# Reading a nanobody's interface with ribosome-binding factor A

How does a binder grip a surface that is both charged and greasy? This site on ribosome-binding factor A, from a Gammaproteobacteria bacterium, is largely helical and mixes arginines with isoleucines and leucines. A nanobody must accommodate the charges while fitting the hydrocarbon between them.

Target: MPREFTRNVRIAEAIRRITAPEIDSLARAAGLGMVTITDVNVASDLSIACIYVSVYGTSSAPTKLEPLRDALPQLRSKVAHELRLKKMPKLIFELDKSVSHGARISELLSSPKSRH

Starting nanobody: QVKLEESGGGLVQAGGSLRLSCAASGSISGISLVGWFRQAPGKEREFVADILVLSGITYYADSVKGRFTIYRDNYKNTVYLQMNSLKPEDTAVYYCNAFILSLDEDYWGQGTQVTVSS

Computed backbone of the complex, before any changes:
């Protein structure tokens, strides 16, 4: 994380906090198992925000994100309201495929997130 | 432009409590986040806590979780940091920060000294 806490980083952290409870609820209702936000990236001009998720549960592959994507209008509205944005970034979901069971454990042990 | 005034700093013994206040004035429309940062001598400024102005959703640095509480009061335009179970390691100048996301603008207070003696 940059030392001065850039605009993009603060917006990404806010998007994570605002959307995580609703994403968790939608995922459980849709039978997707446990969905975790692994990262949020926001373009510097605020045109797009990508919410990376990993899915742990009943489906082995490929994971369908349509239930989460169907909720994007409501999520965008909530984020825009909370952040007082006149121009809201396009929100998209991506499946975070960088993590497998073995690689996930290794990342948790060595990454900043795993030390909490 | 936004003006932030911190207050509530001081000298306190370890295990004690202080409440910092940050009063915002000026063009405060559009502030998205208000938070606290701190800087100890010889160290870089570090994040302490922040709050989303509209919803009140909070976030804390790990070093202060369970001991510090950030909240808004009913008198609007003021954010508080309740600091309990203070440790000598909490000694720093505490800065209030307001962020207007739509304008990509940060505003900082002048800082208030917190000194925790053993």
């Amino acid at each position: 994380m940059p030392r001065e806490f850039t605009r993009n980083v603060r917006i990404a952290e806010a998007i994570r906090r605002i959307t995580a409870p609703e994403i968790d609820s939608l995922a459980r209702a849709a039978g997707l198992g446990m969905v975790t936000i692994t990262d949020v990236n926001v373009a510097s001009d605020l045109s797009i925000a990508c919410i990376y998720v990993s899915v742990y549960g009943t489906s082995s592959a490929p994971t369908k994100l349509e239930p989460l994507r169907d909720a994007l209008p409501q999520l965008r509205s909530k984020v825009a309201h909370e952040l007082r944005l006149k121009k809201m970034p396009k929100l998209i979901f991506e499946l975070d495929k960088s993590v497998s069971h073995g690689a996930r454990i290794s990342e948790l042990l060595s990454s900043p997130k795993s030390r909490h | 432009q936004v003006k932030l005034e911190e207050s509530g700093g001081g000298l306190v013994q370890a295990g004690g409590s202080l409440r910092l206040s940050c009063a915002a004035s000026g063009s405060i429309s559009g502030i998205s986040l208000v938070g606290w940062f701190r800087q100890a001598p010889g160290k870089e400024r570090e994040f302490v806590a922040d709050i989303l102005v509209l919803s009140g959703i909070t976030y804390y640095a790990d070093s202060v979780k369970g001991r510090f509480t950030i909240y808004r009061d009913n008198y609007k335009n003021t954010v508080y940091l309740q600091m309990n179970s203070l440790k000598p390691e909490d000694t720093a100048v505490y800065y209030c920060n307001a962020f207007i996301l739509s304008l990509d603008e940060d505003y900082w207070g002048q800082g208030t000294q917190v000194t925790v003696s053993s």

Numbering is sequential along each chain, not by an antibody scheme. All structures and binding changes here are computed, and none is confirmed by experiment. Substitutions are always in the binder, and each variant is compared with the parent, the best design so far.

## Across the binding loops

Problem: Is p.Leu101Asp+p.Asp104Trp beneficial, detrimental or neutral? In CDR3, Leu101 packs against target Ile11 and Leu83 and makes a backbone hydrogen bond to target Arg7, with which binder Asp104 forms a salt bridge.

Solution: Strongly detrimental, by prediction. No reliable pose emerges. Putting charge on a greasy patch and removing a salt bridge could each be costly.

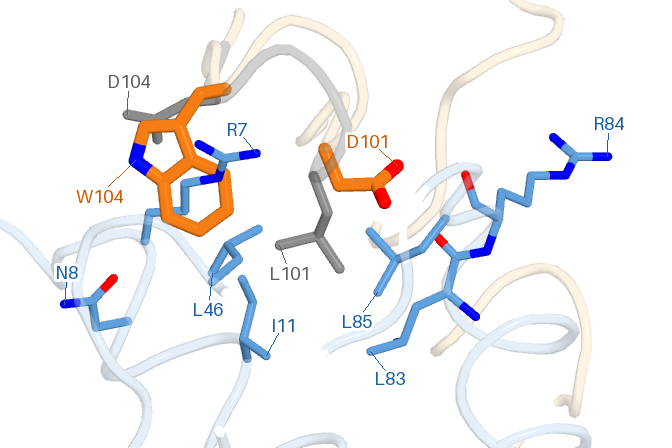
The p.Leu101Asp+p.Asp104Trp variant laid onto the parent's pose near target Arg7, Ile11 and Leu83, with old side chains gray, new ones orange and target residues blue. Each close-up shows one of several predicted models, with close polar atoms joined by dashes; the text goes by what most predictions agree on, which may be fewer bonds.

Problem: Does p.Val34Ile reduce affinity? Val34, in CDR1, has no steady contact with the target.

Solution: No, predicted affinity seems steady. Isoleucine makes no lasting contact either, so its extra carbon probably matters little. The parent stays.

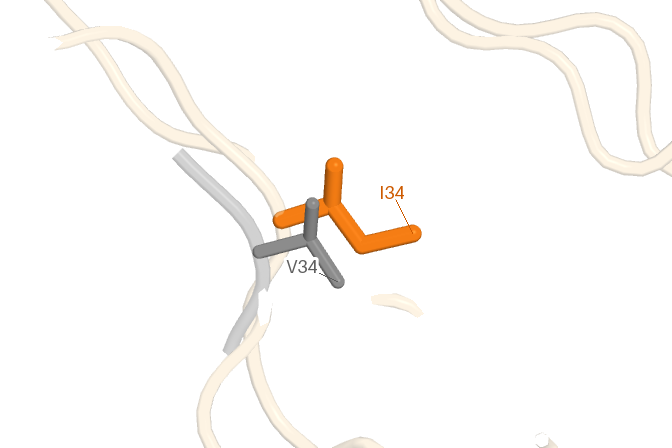
The p.Val34Ile substitution, with no target residue close enough to draw.

Problem: Might p.Asp50Asn+p.Thr58Arg make a weaker binder? In CDR2, Asp50 forms salt bridges with target Arg10 and Arg17, while Thr58 grazes the latter.

Solution: Not weaker in the model, just equivalent, so the parent stays. Neither new residue holds a contact. Fresh packing, of binder Leu33 on target Arg10 and binder Ile57 on target Ile18, may compensate.

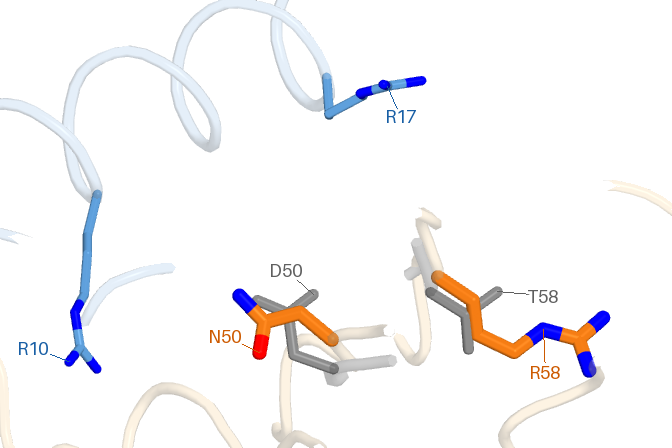
The p.Asp50Asn+p.Thr58Arg substitutions with target Arg10 and Arg17.

Problem: Is binding preserved, improved or reduced by p.Ile31Ala+p.Phe99Arg? Binder Ile31 makes a backbone hydrogen bond to target Arg84, and binder Phe99 lies against target Arg7 and Arg10.

Solution: Greatly reduced, the prediction says, with no trustworthy pose. An arginine among arginines suggests repulsion, though the alanine may contribute.

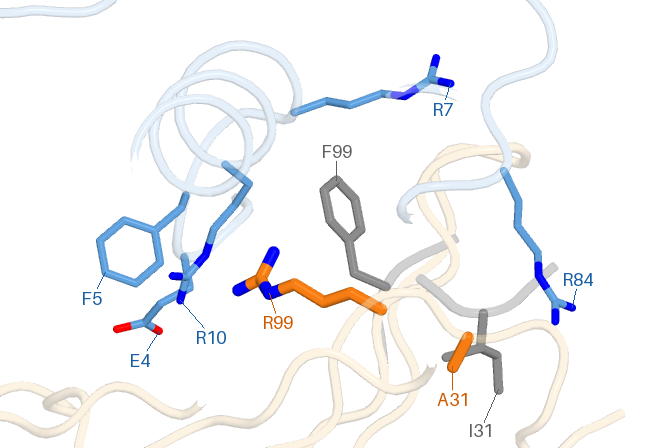
The p.Ile31Ala+p.Phe99Arg substitutions with target Arg7, Arg10 and Arg84.

Problem: Which label fits p.Phe99Arg+p.Leu101Arg: beneficial, detrimental or neutral? Together, these CDR3 residues cover target Arg7, Arg10, Ile11 and Leu83.

Solution: Severely detrimental, as computed. The pose is again uncertain. Added positive charge probably suits neither the target's arginines nor its hydrophobic patch.

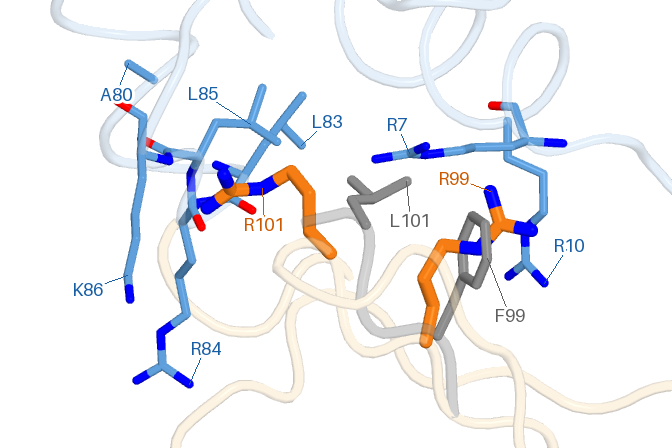
The p.Phe99Arg+p.Leu101Arg variant laid onto the parent's pose near target Arg7, Arg10 and Leu83.

## Around CDR1 and CDR2

Problem: Does p.Ser55Tyr lower affinity? Binder Ser55 hydrogen-bonds to target Glu82 through both backbone and side chain.

Solution: Yes, predicted affinity falls sharply, and no dependable pose is found. Tyrosine keeps a hydroxyl, but on a long ring that likely cannot fit where serine does.

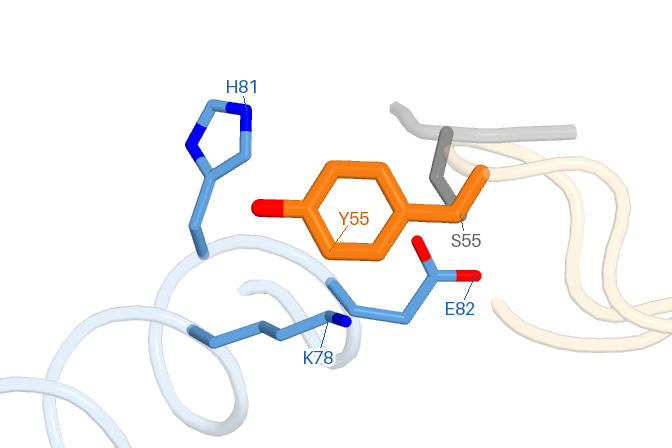
The p.Ser55Tyr substitution with target Lys78, His81 and Glu82.

Problem: Would p.Asp50Pro weaken the binder? The parent's Asp50 still pairs with target Arg10 and Arg17.

Solution: No, it is predicted to bind about as well, and the parent stays. Proline makes no steady contact, and binder Glu44 ends up near the like-charged target Glu4. The contacts do not explain this tolerance.

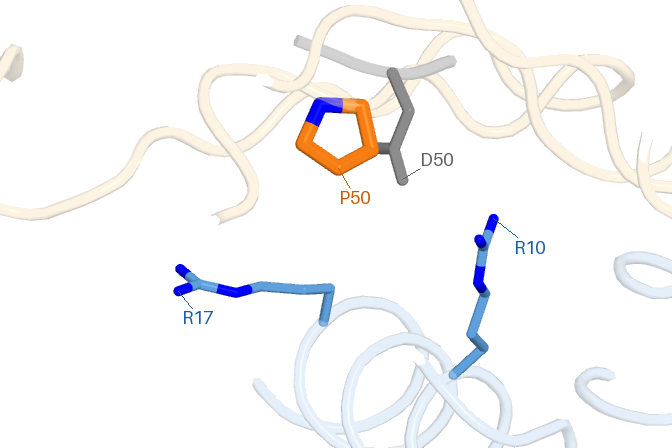
The p.Asp50Pro substitution with target Arg10 and Arg17.

Problem: Does p.Leu33Phe+p.Leu52Ile preserve, improve or reduce binding? Binder Leu33 only brushes target Arg10 and Arg17, while binder Leu52 rests on target Ile18.

Solution: Predicted binding improves greatly, and this variant becomes the parent. Phe33 packs against target Arg10, Ala14 and Leu83, and Ile52 against target Ala14, Ile18 and Leu83. Fuller coverage of this hydrophobic patch likely outweighs the loss of binder Asp50's bridge to target Arg17, though neither substitution can be credited alone.

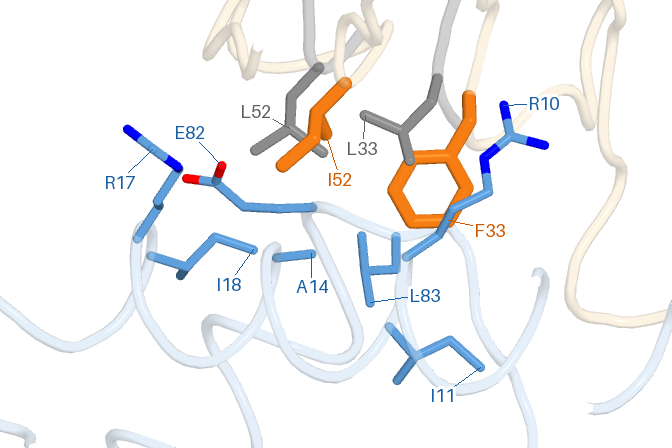
The p.Leu33Phe+p.Leu52Ile substitutions with target Arg10, Ala14, Ile18 and Leu83.

## Along the target's arginine-rich helix

Problem: Would you call p.Ile31Gln+p.Phe99Gln beneficial, detrimental or neutral? Binder Ile31 keeps its backbone bond to target Arg84, and binder Phe99 now leans on target Arg7.

Solution: Markedly detrimental, in the model. Gln99 packs against and hydrogen-bonds to target Arg10, but Gln31 scarcely reaches target Arg84, and binder Asp104 loses a salt bridge to target Arg3. The new polar contact apparently cannot repay these losses.

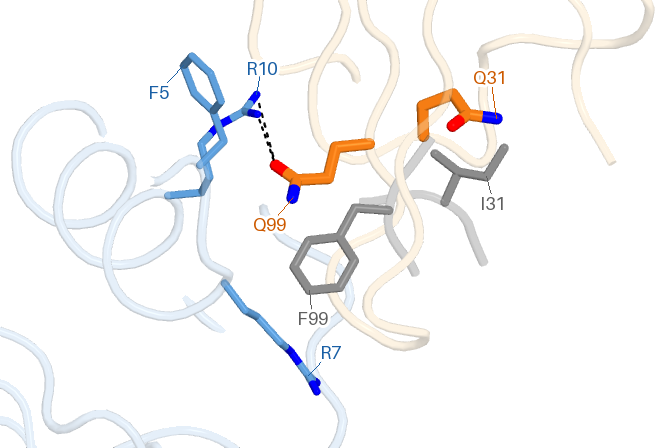
The p.Ile31Gln+p.Phe99Gln substitutions with target Phe5, Arg7 and Arg10.

Problem: Does p.Ile57Leu cost affinity? Binder Ile57 sits against target Arg17 and Ile18.

Solution: No, computed affinity holds steady, and the parent stays. Leucine covers the same residues and adds a backbone hydrogen bond to target Arg17, while contacts elsewhere come and go. Either isomer seems to serve.

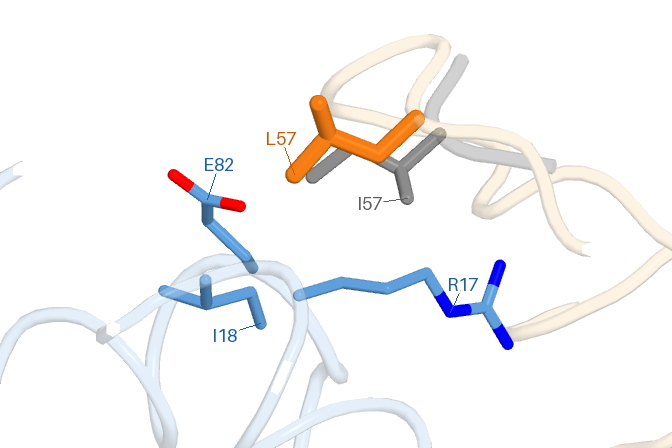
The p.Ile57Leu substitution with target Arg17, Ile18 and Glu82.

Problem: Might p.Asp50Ala leave the binder weaker? In this parent, Asp50 bridges only to target Arg10.

Solution: Yes, a weaker binder is predicted. Alanine makes no steady contact, binder Phe37 leaves target Thr6 and Arg10, and binder Lys65 nears the like-charged target Arg17. Since the earlier parent tolerates asparagine and proline, the bridge's value may depend on its surroundings.

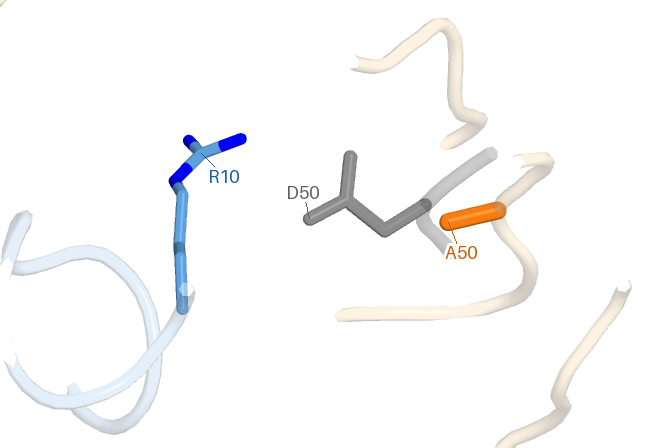
The p.Asp50Ala substitution with target Arg10.

Problem: Is binding preserved, improved or reduced following p.Gly35Ile? Binder Gly35 is just within reach of target Arg10.

Solution: Heavily reduced, by prediction. Isoleucine also only skims that arginine, and binder Phe37 loses its packing on target Thr6 and Arg10. The added bulk may disturb neighboring binder residues.

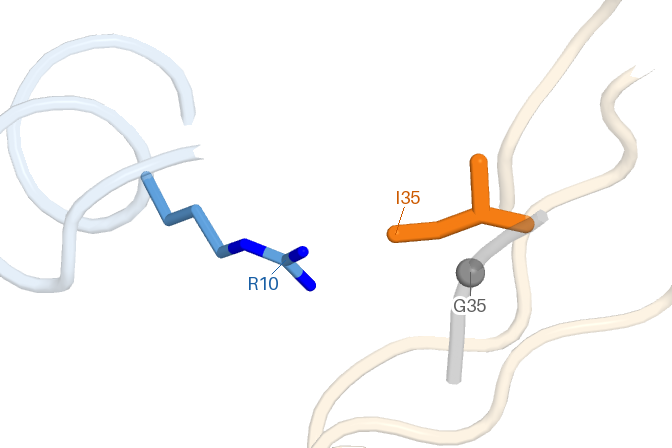
The p.Gly35Ile substitution with target Arg10.

## Beside the target's His81 to Lys86 stretch

Problem: Is p.Leu54Pro best labelled beneficial, detrimental or neutral? Binder Leu54 lies against target His81 and Glu82.

Solution: Detrimental, as modelled. Proline touches target Glu82 and Arg84 instead, while binder Ser32 and Ile52 stop packing on target Leu83. Its rigid ring may reshape CDR2.

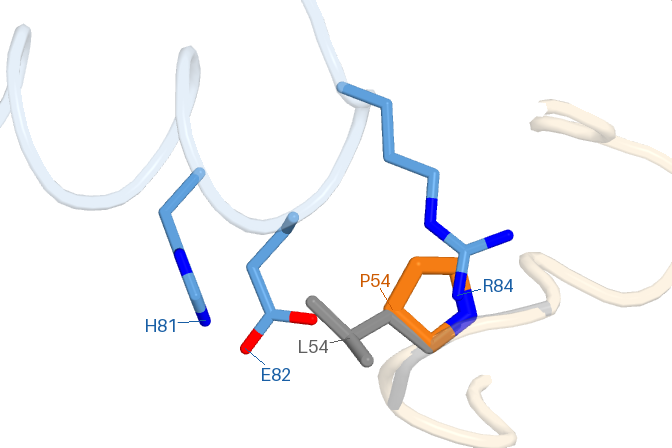
The p.Leu54Pro substitution with target His81, Glu82 and Arg84.

Problem: Does p.Ile52Phe+p.Ser102Gln reduce affinity? Binder Ile52 nestles among target Ala14, Ile18 and Leu83, and binder Ser102 lightly touches target Arg84, Leu85 and Lys86.

Solution: Yes, predicted affinity drops steeply, with no credible pose. Phenylalanine may overfill a space that suits isoleucine, but the glutamine could share the blame.

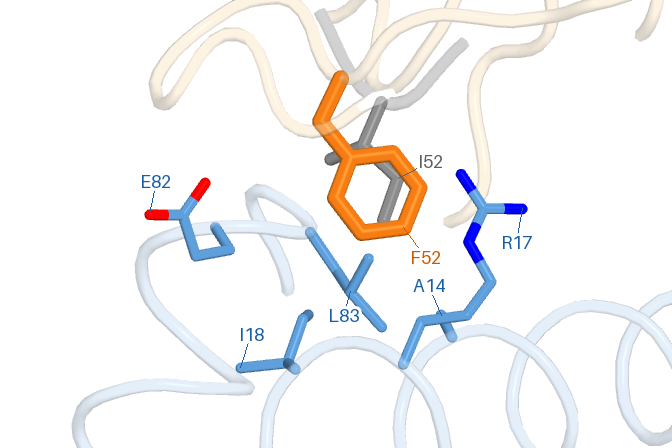
The p.Ile52Phe substitution with target Ala14, Ile18 and Leu83.

## CDR3 and the target's N-terminal end

Problem: Could p.Phe99Leu make a weaker binder? The parent's Phe99 rests on target Arg7.

Solution: Not weaker; stronger, in fact, by prediction, and this variant becomes the parent. Leu99 packs against both target Arg7 and Arg10. Binder Leu101 gains packing on target Arg7, and framework Phe47 on target Leu109. A smaller nonpolar side chain probably settles better along the arginines' hydrocarbon stems.

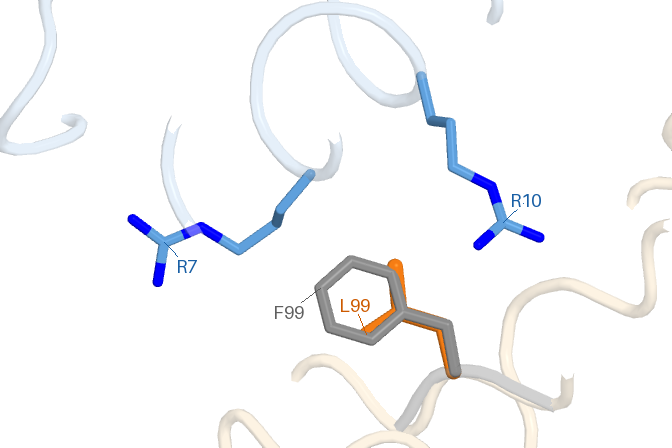
The p.Phe99Leu substitution with target Arg7 and Arg10, the old binder laid onto the new pose.

Problem: Is binding preserved, improved or reduced by p.Asp104Tyr? Binder Asp104 forms salt bridges with target Arg3 and Arg7, plus a backbone hydrogen bond to the former.

Solution: Reduced, the computation suggests. Tyrosine packs against target Arg7 and Leu46 and makes a backbone hydrogen bond to that arginine, but the bridges vanish. Charge pairing appears to be worth more here than aromatic packing.

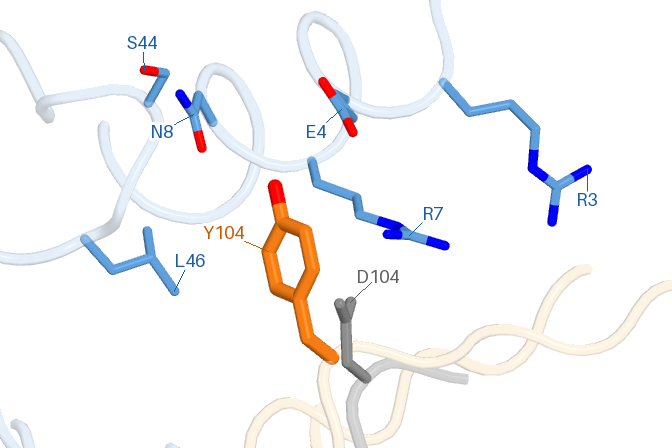
The p.Asp104Tyr substitution with target Arg3, Arg7 and Leu46.

## What the target wants

The best design carries p.Leu33Phe+p.Leu52Ile+p.Phe99Leu. It has a confidently modelled interface and is predicted to bind far better than the starting nanobody.

Final nanobody: QVKLEESGGGLVQAGGSLRLSCAASGSISGISFVGWFRQAPGKEREFVADIIVLSGITYYADSVKGRFTIYRDNYKNTVYLQMNSLKPEDTAVYYCNALILSLDEDYWGQGTQVTVSS

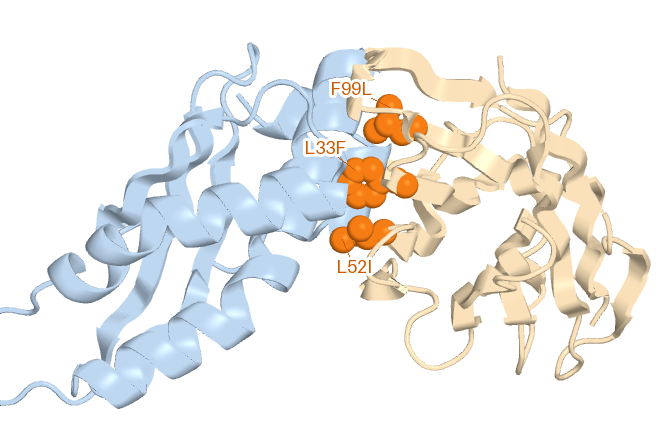
The final complex, with the target pale blue, the binder pale orange and side chains that differ from the start as orange spheres.

The predictions favor a well-fitted hydrophobic center. Binder Phe33 and Ile52 together cover target Ala14, Ile18 and Leu83, with isoleucine or leucine at binder position 57 alongside. Binder Leu99 lies along target Arg7 and Arg10, and binder Leu101 reaches target Ile11 and Leu83.

Around that center, they favor an acidic side chain at binder position 104, facing target Arg3 and Arg7, and keeping binder Ser55 and Leu54 near target Glu82. Binder Asp50 is worth retaining beside Phe33 and Ile52, although the starting design can spare it.

They argue against bulk at binder positions 35 and 55 and proline at 54. Less certainly, because these substitutions come only in pairs, they discourage charged or polar side chains at binder positions 99 and 101 and an aromatic ring at 52.